The target is a PH domain-containing protein from green plants (Viridiplantae).

Target sequence: MESFTSYFMGKTKEPEGKIEFWNNPERSGWLMKQGEFIKTWRRRWFVLKQGRIFWFKEQQLTPYSKPRGVIPVGGCLTVKGAEDVLNKQFAFELSTNRDTMYFIADTDKEKEDWINAIGRSIVRHSRSVTDDEVLDYDSKRAS

Starting antibody Fv, numbered sequentially along each chain: VH: QITLKESGPTLVKPTQTLTLTCTFSGFSLATSEYIISWIRQPPGKALEWLALISSSDKKLNNPSLKSRLTVTKDTSKNQVVLTMTNMDPVDTATYYCARGGIEELIYYWGQGTLVTVSS VL: DIQMTQSPSSLSTSVGDRVTITCRASQGIYSFFAWYQQKPGKAPKLLIYEADKLQSGVASRFSGSGSGTDFTFTISSLQPEDVATYFCQQTLELPRTFGQGTKLEIK

Co-folded model of the target and the binder:
Amino acid sequence: MESFTSYFMGKTKEPEGKIEFWNNPERSGWLMKQGEFIKTWRRRWFVLKQGRIFWFKEQQLTPYSKPRGVIPVGGCLTVKGAEDVLNKQFAFELSTNRDTMYFIADTDKEKEDWINAIGRSIVRHSRSVTDDEVLDYDSKRAS
Amino acid sequence: QITLKESGPTLVKPTQTLTLTCTFSGFSLATSEYIISWIRQPPGKALEWLALISSSDKKLNNPSLKSRLTVTKDTSKNQVVLTMTNMDPVDTATYYCARGGIEELIYYWGQGTLVTVSS
Amino acid sequence: DIQMTQSPSSLSTSVGDRVTITCRASQGIYSFFAWYQQKPGKAPKLLIYEADKLQSGVASRFSGSGSGTDFTFTISSLQPEDVATYFCQQTLELPRTFGQGTKLEIK
């Protein structure tokens, strides 16, 4: 099995607790995704949950479903429209310091909704790193 | 039937540059989708991934080897070439090229070529 | 980089015995994990991918399990042709990293 997700984020790893991607996702839906190393377009089921984007070959997920890829959004820099760049309707991009991933939604509304959801998640999870730093400081102060 | 064959020198002196060639049959680098990796195995040690090149010409090197590695392809000869600079005796290993697909974790491995680095 | 640690480093058992090999990742890798068999002088052969899926053409006595950080490889009944070194590999990120191997021998 070869995974293409780890290159986009540099260091992608499963959090200490398991993320329940099958249960109450922040957003889920079908998107076309361009391959990182082979530039073909493939239709995948995407799930946004707890600062991670997962994708699968199938829509019906269980705790035993295996993701085709995983990206932590905390390492992402921008998410924005890419219709002009790709000359494809409803295209958008997600950029990291290493590379850019490309997606095509089924409608303009889905494109905008995905951009907004991912954008909010990026902001929220960048501040989550700050929470860890604050907790360490507060713990030391309490002594 | 897809086959991969590594070729190049079997003995290299310290500080020299190693050039290895992987020649493919059973598929075309010009028309197929692929990821080609170079992987080495020092005697009695674990496999170490070195570098890759894809059909879209995306290239990545193992950061631990930094700028010592260059991977190129020559579609007219159906070949992928690995160049590794400043060889050292610790680089003595069997070197493999391998092909993998997007949707499958099926690697087509070459037979490997042992490269010994010694003075 | 993700470190892969196998146990045991070597194992000697009898034909027909159940063989178990474990591999631990230094961080969670979901099911981005594979098992390989390597016979002397030969390239590695993929046996198990996605932690528990048997590769086409591989005997059913081989199996894998696990997710996250702890993974297990099992041969249900050891055969003479199974004498080899077995490696685990993480497939989550680059650089791909491998376990140090388990050398399996017959008593």
């Amino acid at each position: 099995m070869e995974s293409f997700t780890s290159y986009f984020m540099g260091k992608t790893k499963e959090p200490e607790g398991k993320i329940e991607f099958w249960n109450n996702p922040e957003r889920s839906g079908w998107l076309m995704k361009q391959g990182e190393f082979i530039k073909t377009w493939r239709r995948r089921w995407f799930v946004l949950k707890q600062g991670r984007i997962f994708w699968f070959k199938e829509q019906q997920l269980t705790p035993y479903s295996k993701p085709r890829g995983v990206i932590p959004v905390g390492g992402c820099l921008t998410v924005k429209g890419a219709e002009d760049v790709l000359n494809k309707q409803f295209a958008f991009e997600l950029s990291t310091n290493r590379d850019t991933m490309y997606f095509i939604a089924d409608t303009d509304k889905e494109k905008e909704d995905w951009i907004n959801a991912i954008g909010r998640s990026i902001v929220r999870h960048s501040r989550s790193v700050t929470d860890d730093e604050v907790l360490d400081y507060d713990s030391k102060r309490a002594s | 039937q897809i086959t991969l064959k590594e070729s190049g020198p079997t003995l290299v002196k310290p500080t020299q540059t190693l050039t290895l060639t992987c020649t493919f049959s059973g598929f075309s680098l010009a028309t197929s989708e692929y990821i080609i990796s170079w992987i080495r195995q020092p005697p009695g040690k674990a496999l170490e991934w070195l570098a890759l090149i894809s059909s879209s010409d995306k290239k990545l090197n193992n950061p631990s080897l930094k700028s010592r590695l260059t991977v190129t392809k020559d579609t007219s000869k159906n070949q992928v070439v690995l160049t590794m600079t400043n060889m050292d005796p610790v680089d003595t290993a069997t070197y493999y090229c391998a092909r993998g697909g997007i949707e499958e974790l099926i690697y087509y491995w070459g037979q490997g070529t042992l490269v010994t680095v010694s003075s | 980089d993700i470190q892969m640690t196998q146990s045991p480093s070597s194992l000697s058992t009898s034909v027909g015995d159940r063989v178990t090999i474990t591999c631990r990742a230094s961080q969670g890798i979901y099911s981005f994990f594979a098992w390989y068999q390597q016979k002397p002088g030969k390239a590695p052969k993929l046996l198990i991918y996605e932690a528990d899926k048997l590769q086409s053409g591989v005997a059913s006595r081989f199996s894998g399990s696990g997710s996250g950080t702890d993974f297990t490889f099992t041969i249900s009944s050891l055969q003479p042709e199974d004498v080899a070194t077995y490696f685990c590999q993480q497939t989550l990120e680059l650089p791909r990293t491998f376990g140090q191997g388990t050398k399996l021998e017959i008593k």

The complexes described here are computer models, and every binding outcome is predicted from them rather than measured.

## Mutant 1: heavy-chain 58, light-chain 29 and 50

The swaps were K to M at heavy-chain position 58, I to Y at light-chain 29 and E to Q at light-chain 50. K58 formed salt bridges with target E36 and D99 and lay against F37. E50 touched target K66, while I29 had no lasting contact.

Edited this way, the binder was predicted to bind far less strongly, so the starting design remained the reference, the best so far. The mutant could not be placed reliably on the target, and no single swap could be blamed.

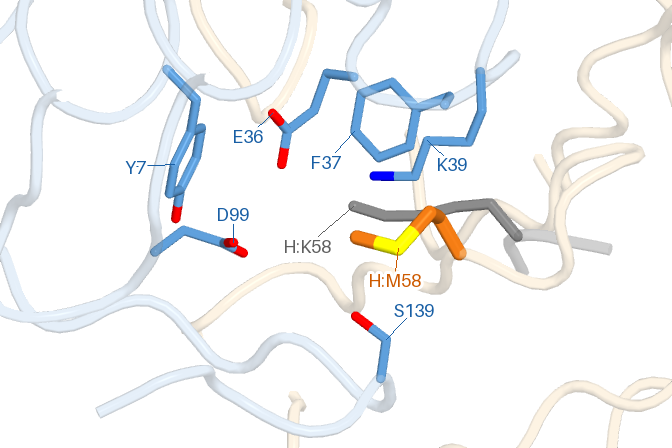
K to M at heavy-chain 58 near target E36, F37 and D99, with the old side chain gray, the new one orange and target residues blue. Throughout, dashed lines are the polar contacts of just the one model drawn; the discussion ignores those that don't recur across predictions.

## Mutant 2: heavy-chain 54 and 105, light-chain 49

This mutant combined S to Y at heavy-chain position 54, L to M at heavy-chain 105 and Y to F at light-chain 49. Only S54, in CDR-H2, had steadily touched the target, hydrogen-bonding to the backbone of F37.

The predicted effect on binding was severely detrimental, and no dependable complex emerged. Tyrosine may be too long to replace serine's close backbone contact, though the other swaps could have contributed.

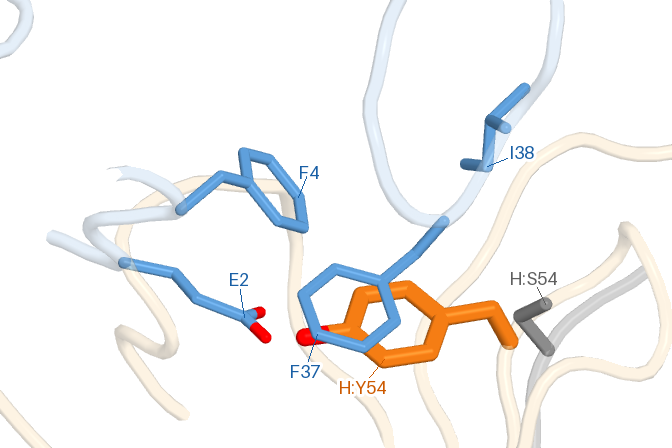
S to Y at heavy-chain 54, overlaid on the reference pose near target F37 and I38.

## Mutant 3: light-chain 30, 50 and 53

The light chain received Y to R at position 30, E to F at 50 and K to D at 53. Y30 rested on target F54 and V70, E50 lay against target K66, and K53 only grazed that lysine.

Together, the swaps made predicted binding much weaker and left the new contacts uncertain. Putting a charge where an aromatic ring had covered a hydrophobic patch was one plausible cause.

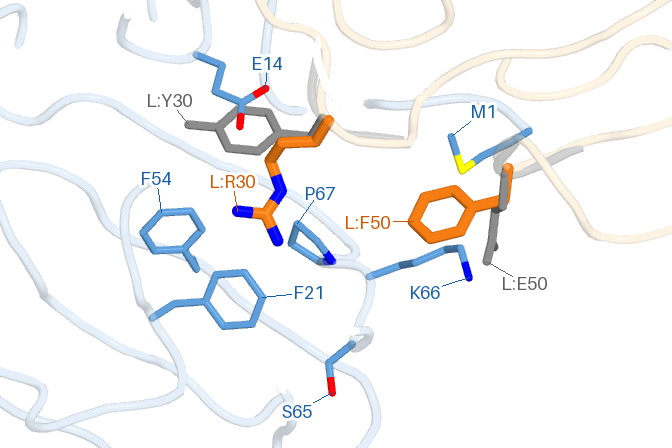
Y to R at light-chain 30 and E to F at 50, overlaid on the reference pose near target F54 and K66.

## Mutant 4: light-chain 31

The lone swap was S to Y at light-chain position 31, in CDR-L1, where serine sat against target K66.

Binding was modelled for this swap, which hurt it. No trustworthy arrangement emerged, but the space beside target K66 may be too tight for a ring.

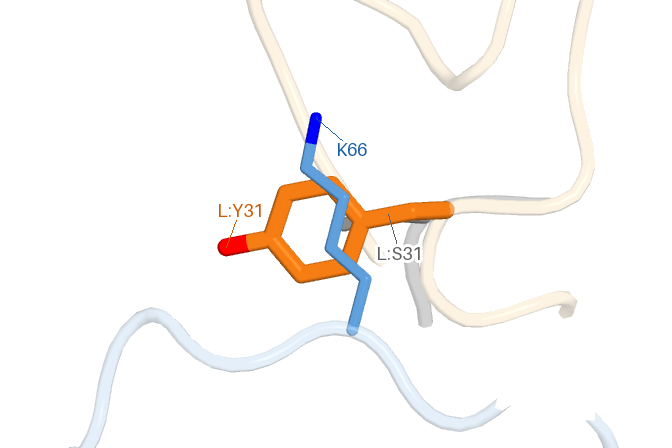
S to Y at light-chain 31, beside target K66.

## Mutant 5: heavy-chain 56

Next came S to D at heavy-chain position 56. This CDR-H2 serine hydrogen-bonded to the backbone of target F37 and leaned on K39.

The mutant's predicted engagement with the target faded sharply, with no clear binding position. Aspartate might seem a natural partner for target K39, but it cannot donate a hydrogen bond as serine does, and its charge may sit poorly beside backbone carbonyls.

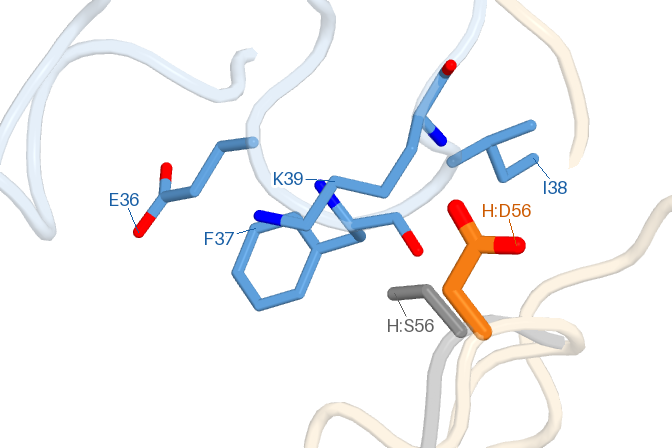
S to D at heavy-chain 56, overlaid on the reference pose near target F37 and K39.

## Mutant 6: heavy-chain 102

In CDR-H3, the swap was I to E at heavy-chain position 102. The isoleucine had made a hydrophobic contact with target I38.

For this swap, the computed binding verdict was strongly favorable, and the mutant became the reference. E102 lay against target R42 and formed salt bridges with R42 and R44. Pairing an acid with these neighboring strand arginines probably outweighed the lost hydrophobic contact.

The binder also shifted. Light-chain L94 reached target F37, heavy-chain S56 moved its hydrogen bond to the backbone of target K39, and heavy-chain K58 lost its bridge to target E36.

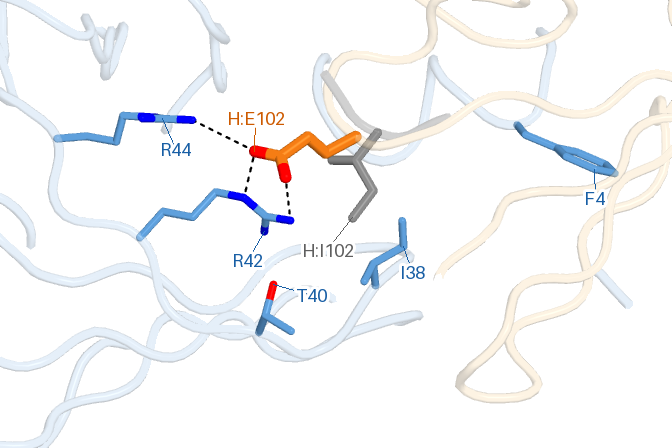
I to E at heavy-chain 102, with target I38, R42 and R44.

## Mutant 7: heavy-chain 58

This swap was K to V at heavy-chain position 58, where lysine still touched target F37 and paired with D99.

With this edit, the binder was expected to bind about as strongly, and the reference stayed. V58 kept the contact with target F37 in a shifted pose but gave up the salt bridge, suggesting that the lysine's charge added little here.

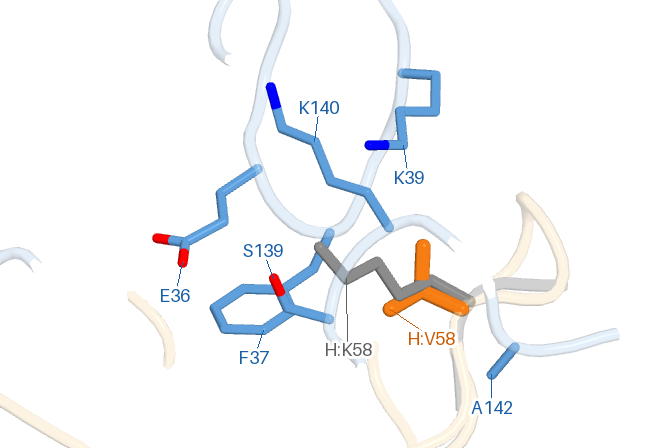
K to V at heavy-chain 58 near target F37 and K39, with the reference overlaid on the new pose.

## Mutant 8: heavy-chain 35, light-chain 32 and 93

The swaps were I to L at heavy-chain position 35, F to W at light-chain 32 and E to V at light-chain 93. I35 touched target F37 and I38, F32 lay along target P67 through V70, and E93 met target T5.

Their effect on modelled binding was very detrimental, leaving no reliable complex to inspect. Positions 35 and 32 may depend on exact shape, which even conservative swaps alter, but neither was tested alone.

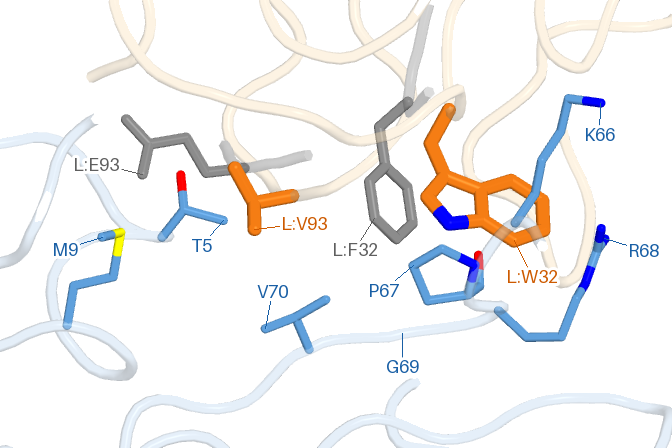
F to W at light-chain 32 and E to V at 93, overlaid on the reference pose near target T5 and P67 through V70.

## Mutant 9: heavy-chain 103

Here the swap was E to Q at heavy-chain position 103, whose glutamate rested on target R68 and formed a salt bridge with it.

The swap made predicted binding weaker. Q103 still touched target R68, but a hydrogen bond to its backbone replaced the salt bridge. As the pose moved, light-chain L94 left target F37 and heavy-chain K58 regained target E36. Glutamine is nearly the same size as glutamate, so the missing charge was the likely cause.

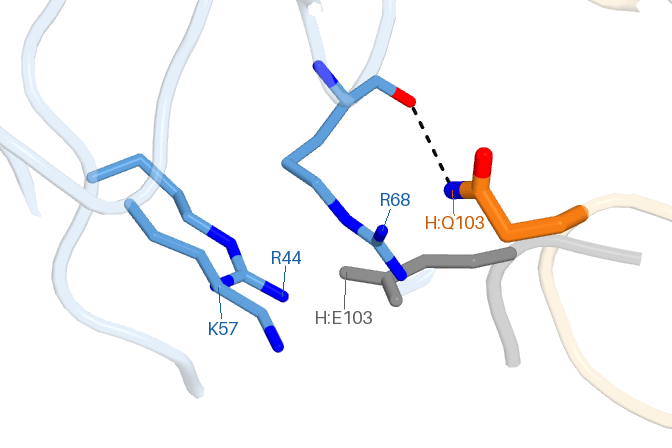
E to Q at heavy-chain 103, with target R44 and R68.

## Mutant 10: light-chain 53

In CDR-L2, the swap was K to S at light-chain position 53. The lysine sat near another positive charge, target R68.

Binding was computed for this swap, which helped it, and the mutant became the reference. S53 hydrogen-bonded to target K66, and a shift let heavy-chain E33 pair with target R42. Relief of repulsion and a small polar replacement probably both mattered. Mutant 3 had also removed this lysine, but used aspartate alongside other swaps.

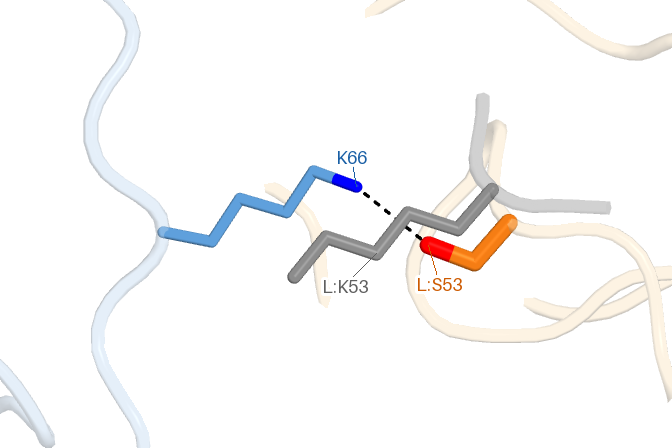
K to S at light-chain 53, beside target K66.

## Mutant 11: heavy-chain 103, light-chain 30 and 52

This mutant carried E to W at heavy-chain position 103, Y to H at light-chain 30 and D to Y at light-chain 52. E103 now paired with target R44 and R68, Y30 touched target G17, F54 and V70, and D52 paired with target K66.

Its expected engagement with the target fell away steeply, and its contacts could not be resolved. Trading acids for bulky rings against a basic surface was a likely cause, although the histidine may also have cost something.

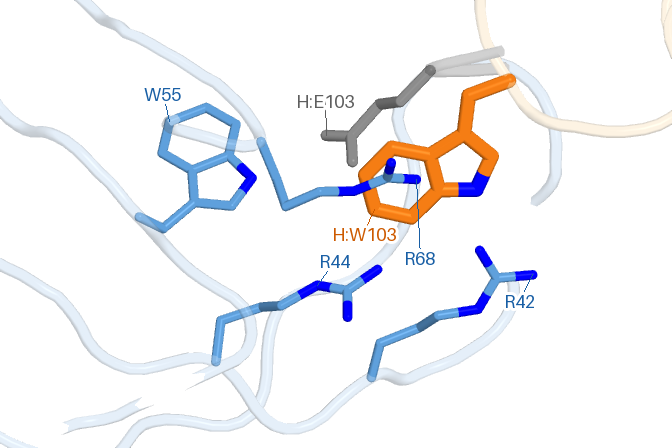
E to W at heavy-chain 103, overlaid on the reference pose near target R42, R44 and R68.

## Mutant 12: heavy-chain 58, 60 and 106

The heavy chain took K to V at position 58, L to R at 60 and I to L at 106. K58 and L60 both touched target F37, K58 paired with target D99, and I106 had no consistent contact.

Looking at these swaps together, the predicted verdict was favorable, and all three entered the reference. In the adjusted pose, V58 lay against target F37 and K39, R60 took over the bridge to target D99, and L106 still made no steady contact. Since valine alone had been neutral earlier, R60 plausibly contributed, but the gain belonged to the combination.

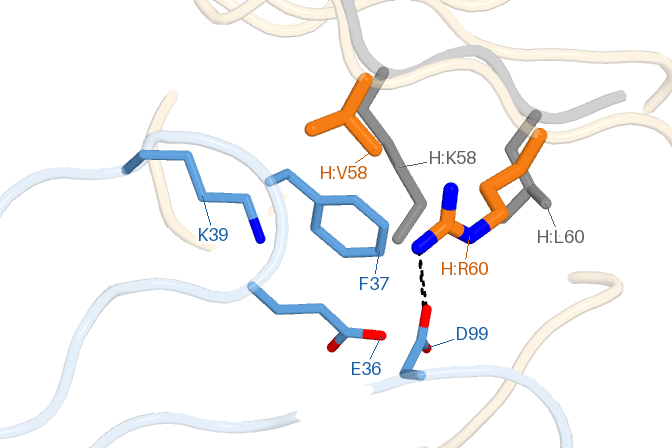
K to V at heavy-chain 58 and L to R at 60, with target F37, K39 and D99.

## Mutant 13: heavy-chain 33

In CDR-H1, the swap was E to H at heavy-chain position 33. The glutamate touched target I38 and paired with R42.

So edited, the binder was predicted to bind about as strongly, and the reference kept E33. H33 preserved the contact with target I38 without the salt bridge, which may have been dispensable because heavy-chain E102 already engaged target R42.

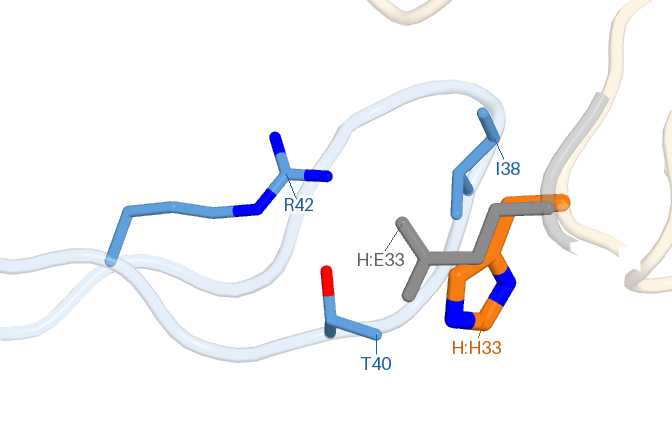
E to H at heavy-chain 33, with target I38 and R42.

## Mutant 14: heavy-chain 60, light-chain 31 and 32

The swaps were R to K at heavy-chain position 60, S to E at light-chain 31 and F to W at light-chain 32. R60 paired with target D99, S31 touched target K66, and F32 covered target P67 through V70.

The effect on predicted binding was heavily detrimental, with no credible placement on the target. Crowding at light-chain 31 and 32 would fit mutants 4 and 8, though lysine might also have paired less well with target D99.

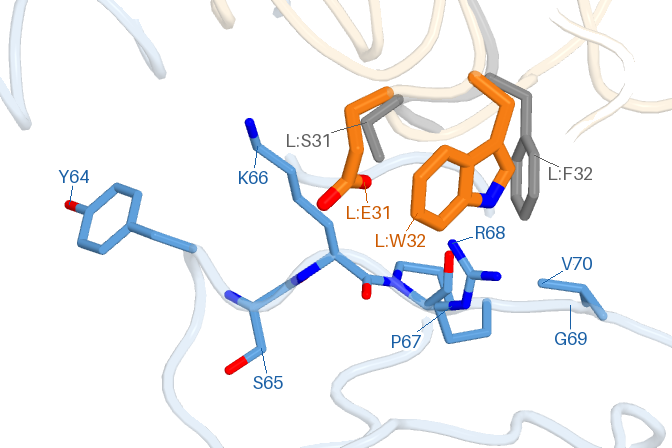
S to E at light-chain 31 and F to W at 32, overlaid on the reference pose near target K66 through V70.

## What this target wants

The best design was mutant 12, predicted to bind far more strongly than the start. It carried heavy-chain V58, R60, E102 and L106, plus light-chain S53.

Final sequence: VH: QITLKESGPTLVKPTQTLTLTCTFSGFSLATSEYIISWIRQPPGKALEWLALISSSDVKRNNPSLKSRLTVTKDTSKNQVVLTMTNMDPVDTATYYCARGGEEELLYYWGQGTLVTVSS VL: DIQMTQSPSSLSTSVGDRVTITCRASQGIYSFFAWYQQKPGKAPKLLIYEADSLQSGVASRFSGSGSGTDFTFTISSLQPEDVATYFCQQTLELPRTFGQGTKLEIK

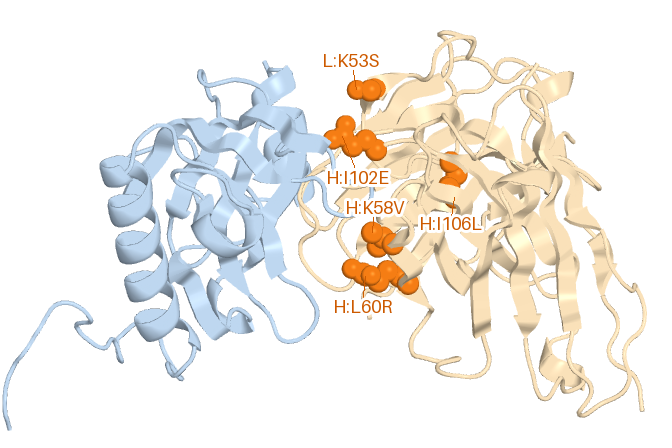
The final complex, with the target pale blue, the binder pale orange and side chains that differ from the start as orange spheres.

Above all, the predictions favor acids at heavy-chain 102 and 103, facing target R42, R44 and R68. Around target K66, they favor small polar residues at light-chain 31 and 53, alongside the retained acids at 50 and 52.

In the favored model, target F37 meets hydrophobic heavy-chain I35, L52 and V58 and light-chain L94. Heavy-chain S54 and S56 hydrogen-bond to that target loop's backbone, while heavy-chain R60 pairs with target D99. Aromatic light-chain Y30 and F32 cover the patch around target F54 and V70. Heavy-chain 33 and 58 tolerate some variation.

The predictions argue against neutralizing heavy-chain 103, placing aspartate at heavy-chain 56, putting a large ring at light-chain 31 or leaving a positive charge near target R68. Extra bulk at heavy-chain 54 or light-chain 32 also looks risky, though that evidence comes only from combined swaps.